Scientist: Which surface of the RNA polymerase sigma factor SigM, from Stappiaceae, does this nanobody cover?

Colleague: A largely helical face and adjoining loops, with hydrophobic side chains bordered by charged ones. Nothing is measured in a lab: the structures and the effects all come from computed predictions.

Scientist: Here is the target: MKPRSVRDLLPRSLPSIWRFALSLTGDVEMTNDLVQSTCLRAVEKADQFRSSGSFEGWCLQICRSIWLNELRNRASRQDKAFATLDVDQIPDLAPGIEHNLYAKEIISRVMTLPDAQRSVVELVFVQQFTYSEAAVILDIPIGTVMSRLHASRKALKEFAGVTKREMRKEQK

And the starting nanobody: QVQLVESGGGLVQAEGSLRLSCLVSGDTLFFPGMGWYRQAPGKQREFVARINFAGNTKYADSVRGRFTISKDNSKKTLYLQMGSLQPEDTAVYYCRLQGLDEYWGQGTQVTVSS

In silico complex, binder last:
Amino acid sequence: MKPRSVRDLLPRSLPSIWRFALSLTGDVEMTNDLVQSTCLRAVEKADQFRSSGSFEGWCLQICRSIWLNELRNRASRQDKAFATLDVDQIPDLAPGIEHNLYAKEIISRVMTLPDAQRSVVELVFVQQFTYSEAAVILDIPIGTVMSRLHASRKALKEFAGVTKREMRKEQK
Amino acid sequence: QVQLVESGGGLVQAEGSLRLSCLVSGDTLFFPGMGWYRQAPGKQREFVARINFAGNTKYADSVRGRFTISKDNSKKTLYLQMGSLQPEDTAVYYCRLQGLDEYWGQGTQVTVSS
């Protein structure tokens, strides 16, 4: 792919990349850094994109690869600054999800899931990738995608039920 | 329990238009995401368009500007308005619904003649 074509496609993918990066890092500042690194790498490696897959999915694979390398580097340094200190329970809604209060509440609940579940739920539920597409992006077996979604399903269903009842009370 | 039924396919001449519909029956629990995929004979199924539970849309580059995805939650119906159709748009079009579970329809044939 020509670098010019990447410059046309990449801006359209930015909201997806940002959402996915947030699902990986759990932290807005790290997300912004990860998105910048992802974009630079995508431009640098534009000639490696195979048109048989989606450009958006390819960018998400780059994003995940950069993040995994960052985690390895932190583990090598034995840092304790990893995301365990970044749990902000105040809803931090992603760009482009502002159409209704119900959707905002669901998204904020997704951010409270364990890291592995959060990434799968983000790709499948929020971004609407198929199980197969999510498996490729995350480089995991499709069965792992399905089991992680199963593990998260109860929490999301219970939250949806509680939010629905709370909204009904406010309308009275 | 959840079923998806596509309709609106058919034969149309190049540069023509079609509107596909996908009726959702059964209990989907809350705001599902939905999309359209297509598969031409001898080819892999490919993404066409999707709309998430918040209303955000995405399109494959090959259909951007020609196709419009929309949904009507009160009628439990997903739509794909297809304009400026070309022979390469010929395929079986599948509706997909993603709530807490994933569901696919059986497909509707779209054939675009030159």

Numbering is sequential along each chain, with no antibody scheme. Each variant is made from the incumbent, the best design so far, and compared with it. What about G33S, where the binder's CDR1 glycine grazes the target's Gln128?

Colleague: It is expected to reduce affinity, and no reliable pose emerges. There may be little room for a side chain here.

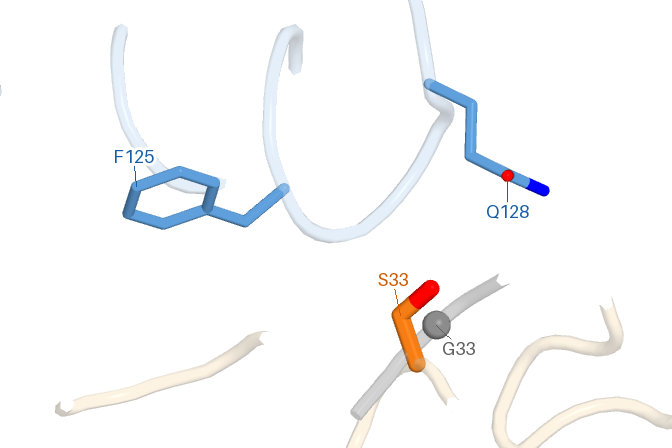
G33S near Phe125 and Gln128, with the old side chain gray, the new one orange and target residues blue. Each close-up shows one of several predicted models, with close polar atoms joined by dashes; the discussion ignores those that don't recur across predictions.

Scientist: Next door is P32F. The proline makes no consistent contact with the target.

Colleague: Affinity is expected to rise, making this the incumbent. Phe32 rests against the target's Ile106, Phe125 and Val126, probably burying hydrophobic surface that proline underuses. The pose shifts too: the binder's Phe30 trades Phe125 for Leu156, its Gln98 trades Val124 for Phe125, and its Leu29 reaches Lys164.

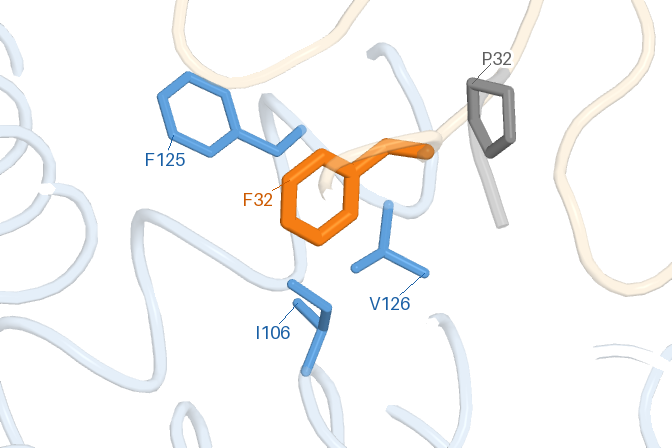
P32F with Ile106, Phe125 and Val126, the old binder overlaid on the new pose.

Scientist: In CDR3, Leu100 lies against the target's Leu156 and Lys157, and its backbone hydrogen-bonds to Arg153. What does L100T do?

Colleague: It is expected to reduce affinity sharply, leaving no dependable pose. Threonine is shorter and more polar, so it may cover that patch poorly.

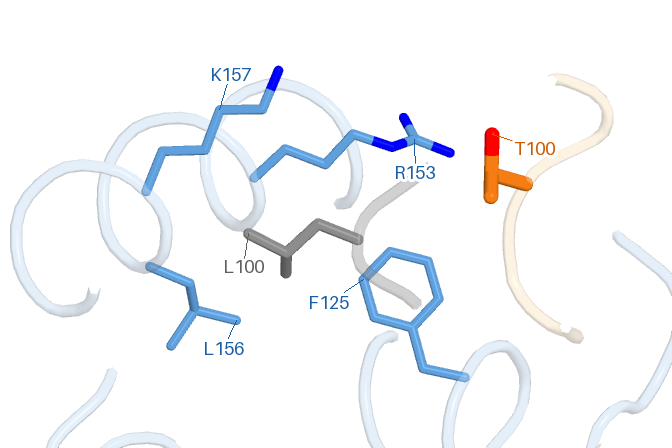
L100T overlaid on the earlier pose, with Arg153, Leu156 and Lys157.

Scientist: And L29G? That CDR1 leucine touches the target's Ala160, Thr163, Lys164 and Met167.

Colleague: Predicted affinity falls. The glycine's backbone hydrogen-bonds to the target's Tyr102, but leucine's packing is gone. Removing the side chain may also leave the loop too flexible.

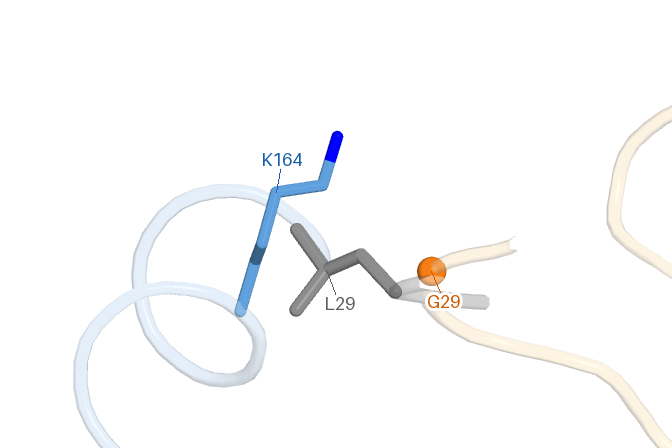
L29G near Lys164, the old binder overlaid on the new pose.

Scientist: How does L100R fare, replacing the leucine that rests on Leu156 and Lys157?

Colleague: A large loss of affinity is expected, with no trustworthy pose. A positive charge beside the target's Arg153 and Lys157 is plausibly unwelcome, though charge cannot explain the threonine result.

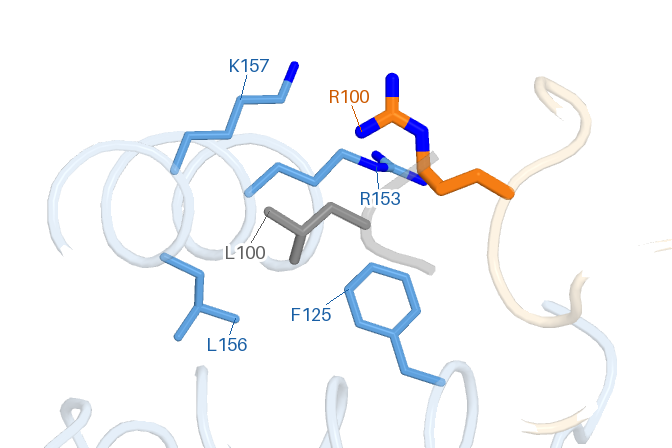
L100R overlaid on the earlier pose, with Arg153, Leu156 and Lys157.

Scientist: Its neighbor Asp101 only brushes the target's Arg153 in the incumbent. What about D101P?

Colleague: That is expected to reduce affinity greatly, and the binder finds no clear placement. So light a contact hardly explains it. Proline may distort CDR3, and it removes a negative charge near a positive patch.

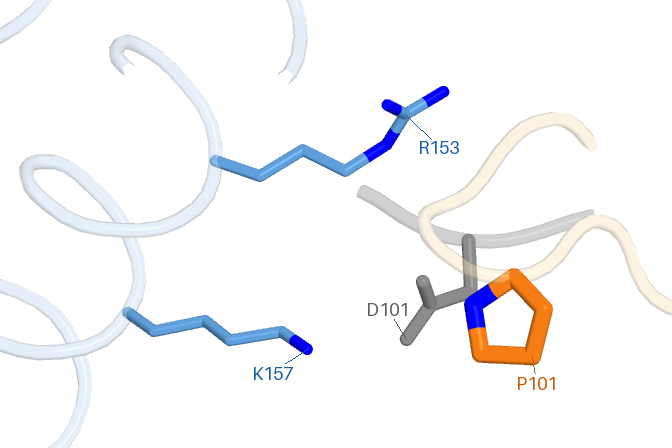
D101P overlaid on the earlier pose, with Arg153 and Lys157.

Scientist: F32W changes the ring that sits on the target's Ile106, Phe125 and Val126.

Colleague: Expected affinity drops steeply, and no convincing pose remains. Tryptophan's double ring is perhaps too bulky for the space.

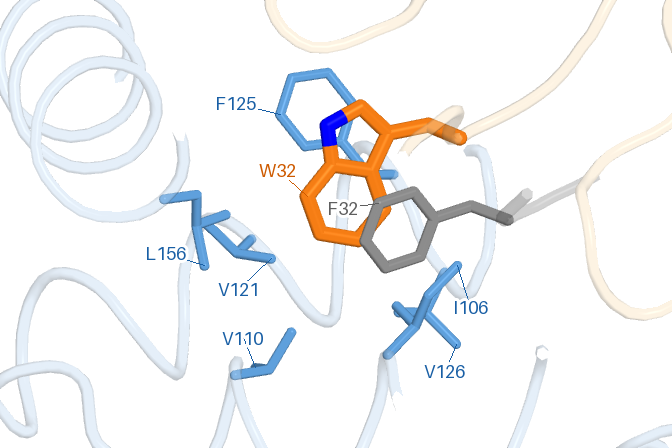
F32W among Ile106, Val110, Val121, Phe125, Val126 and Leu156.

Scientist: In CDR2, Ala54 makes only glancing contact with the target's Ala94. Does A54V matter?

Colleague: Affinity is expected to stay about level, so the incumbent stands. Val54 meets the target's Ile107, while the binder's Phe31 picks up Tyr102 and its Asn52 picks up Val126. Added contacts evidently need not bring a predicted gain.

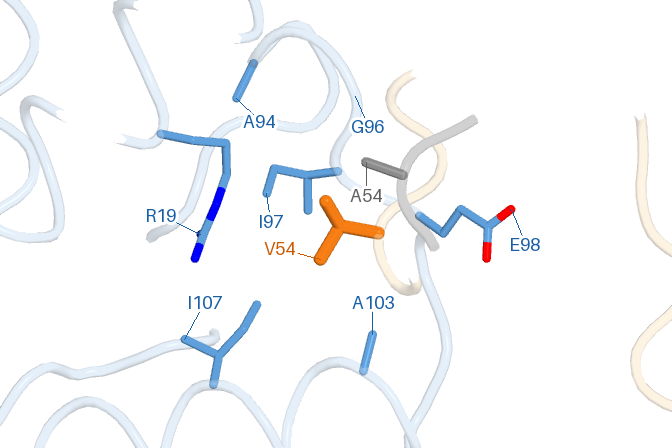
A54V with nearby Ala94, Ile97, Ala103 and Ile107.

Scientist: What of F30W? This CDR1 phenylalanine contacts the target's Ile106, Leu156 and Ala160.

Colleague: No real change in affinity is expected, and the swap is not kept. Tryptophan touches the same residues, suggesting room for either ring.

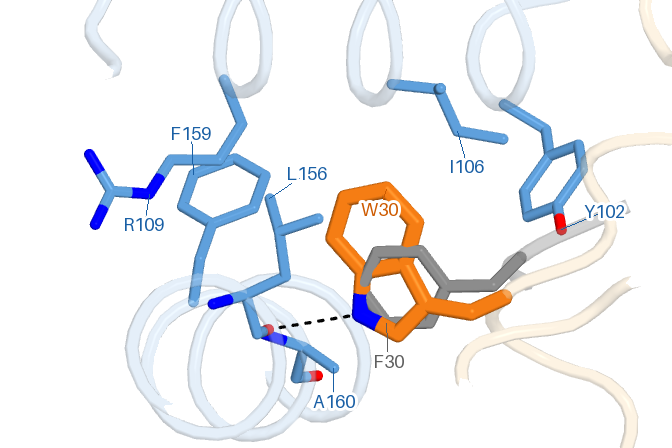
F30W beside Ile106, Leu156 and Ala160.

Scientist: Then F32L, replacing the phenylalanine against Ile106, Phe125 and Val126?

Colleague: It is expected to reduce affinity heavily, with no reliable pose. Leucine is hydrophobic too, so the flat ring's shape probably matters.

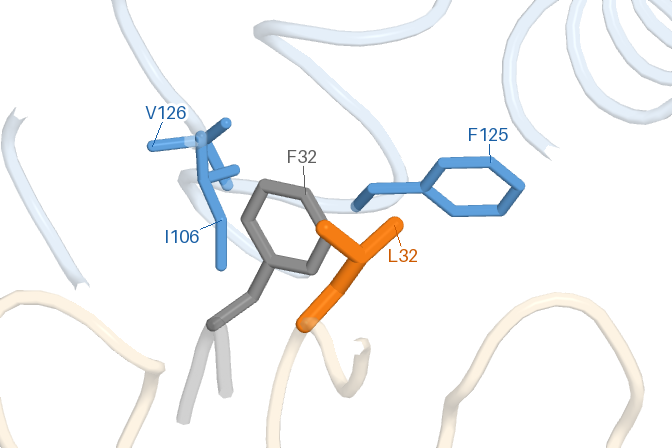
F32L with Ile106, Phe125 and Val126.

Scientist: F32H offers those same target residues a different ring.

Colleague: The prediction is much weaker binding, without a settled pose. Histidine is smaller and more polar, likely a poor match for these oily neighbors.

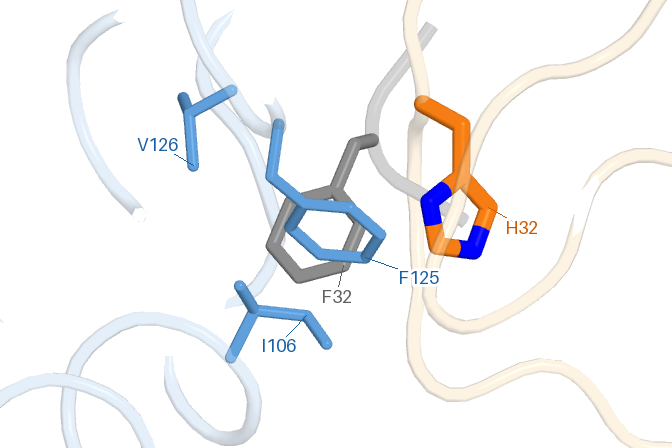
F32H with Ile106, Phe125 and Val126.

Scientist: And F32V, putting a short, branched side chain into that hydrophobic contact?

Colleague: Affinity is expected to fall far, and the pose is again uncertain. Valine may not fill the space. Yet the original proline holds a pose with no consistent contact, so lost packing is only a partial explanation, and loop shape may contribute.

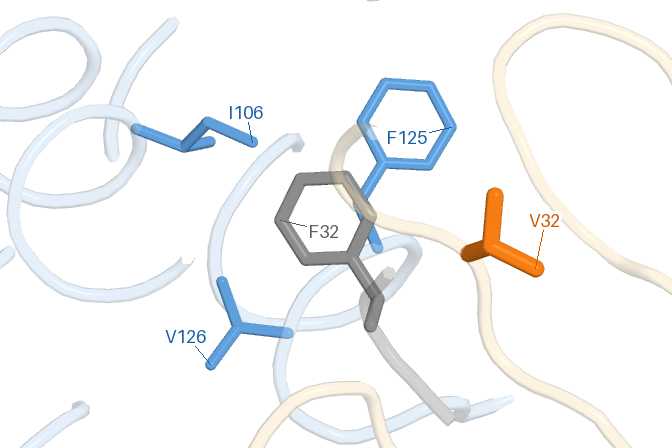
F32V with Ile106, Phe125 and Val126.

Scientist: L100M puts a flexible hydrophobic chain where leucine meets Leu156 and Lys157. What happens?

Colleague: A major reduction in affinity is expected, and no firm pose appears. Methionine is close to leucine in size, which suggests that leucine's branched shape counts.

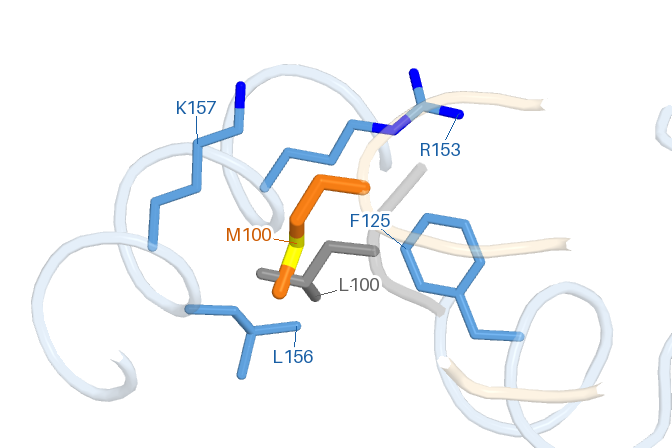
L100M overlaid on the earlier pose, with Arg153, Leu156 and Lys157.

Scientist: In CDR2, Arg50 hydrogen-bonds to the backbone of the target's Gln127 and leans on Gln128. What about R50L?

Colleague: It is expected to enhance affinity, and it joins Phe32 in the new incumbent. Leu50 keeps the Gln128 contact without the hydrogen bond. The pose shifts, and the binder's Asn52 settles against Val126. Perhaps a compact, neutral side chain is easier to bury here than a long, charged one.

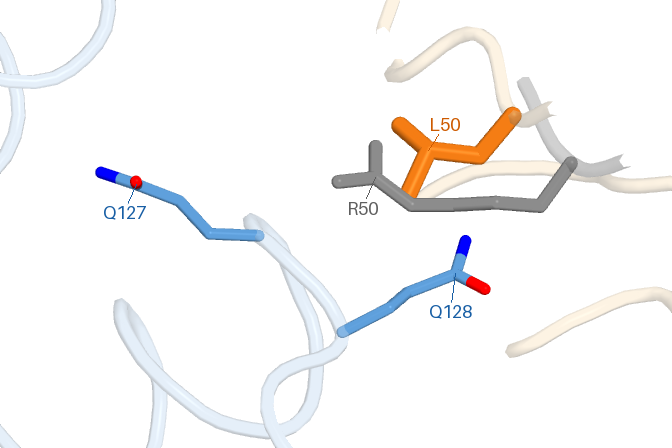
R50L with Gln127 and Gln128.

Scientist: In that design, Leu29 touches the target's Ile106, Ala160 and Lys164. How does L29W do?

Colleague: Stronger binding is predicted, so Trp29 is carried forward. Its backbone hydrogen-bonds to the target's Asn100. The binder's Lys58 gains a hydrogen bond to Gln127, while its Phe30 loses Leu156. The contacts don't clearly explain the gain, since glycine here also makes a backbone bond. The bulky ring may favor a different loop arrangement.

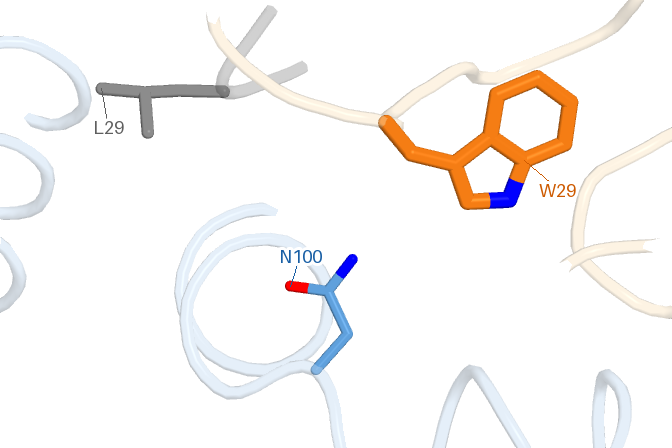
L29W with Asn100, the old binder overlaid on the new pose.

Scientist: Leu100 still lies on Leu156 and Lys157, with its backbone bonded to Arg153. What does L100F do?

Colleague: It is expected to reduce affinity drastically, with no credible pose. Like the other replacements here, the ring probably fails to reproduce leucine's fit.

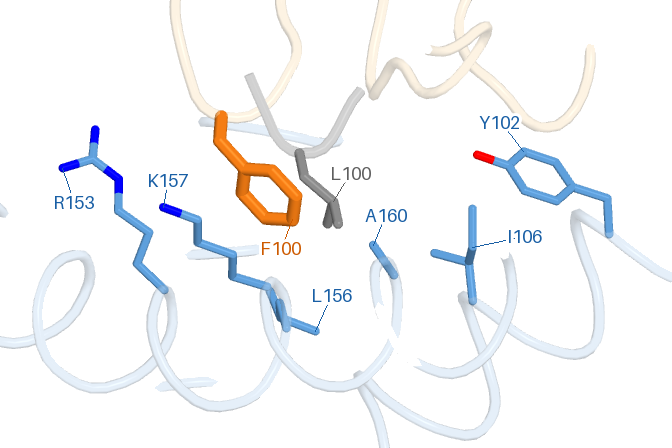
L100F with nearby Arg153, Leu156, Lys157 and Ala160.

Scientist: Which design comes out best overall?

Colleague: The one carrying P32F, R50L and L29W. Its modelled interface is confident, and it is expected to enhance affinity greatly over the start.

Its sequence is: QVQLVESGGGLVQAEGSLRLSCLVSGDTWFFFGMGWYRQAPGKQREFVALINFAGNTKYADSVRGRFTISKDNSKKTLYLQMGSLQPEDTAVYYCRLQGLDEYWGQGTQVTVSS

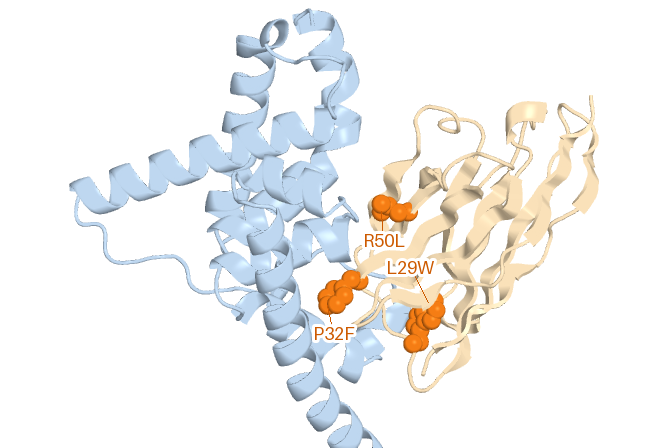
The whole final complex, target pale blue and binder pale orange, with side chains that differ from the start as orange spheres.

Scientist: So what does this target want from a binder?

Colleague: The predictions favor two closely fitted hydrophobic anchors. One is phenylalanine at binder position 32, finally seated against the target's Val110, Val121, Phe125 and Val126. The other is leucine at 100, against Leu156 and Lys157, with its backbone bonded to Arg153.

Around them, the predictions prefer leucine to arginine at 50, tryptophan at 29, glycine at 33, and aspartate at 101, which ends up in a salt bridge with the target's Lys157. The binder's Phe53 and Lys58 also make extensive contacts, though no variant tests them. Position 30 accepts phenylalanine or tryptophan, and 54 accepts alanine or valine.

The predictions argue against glycine at 29, serine at 33, proline at 101, and changing either anchor, even to a chemically similar residue.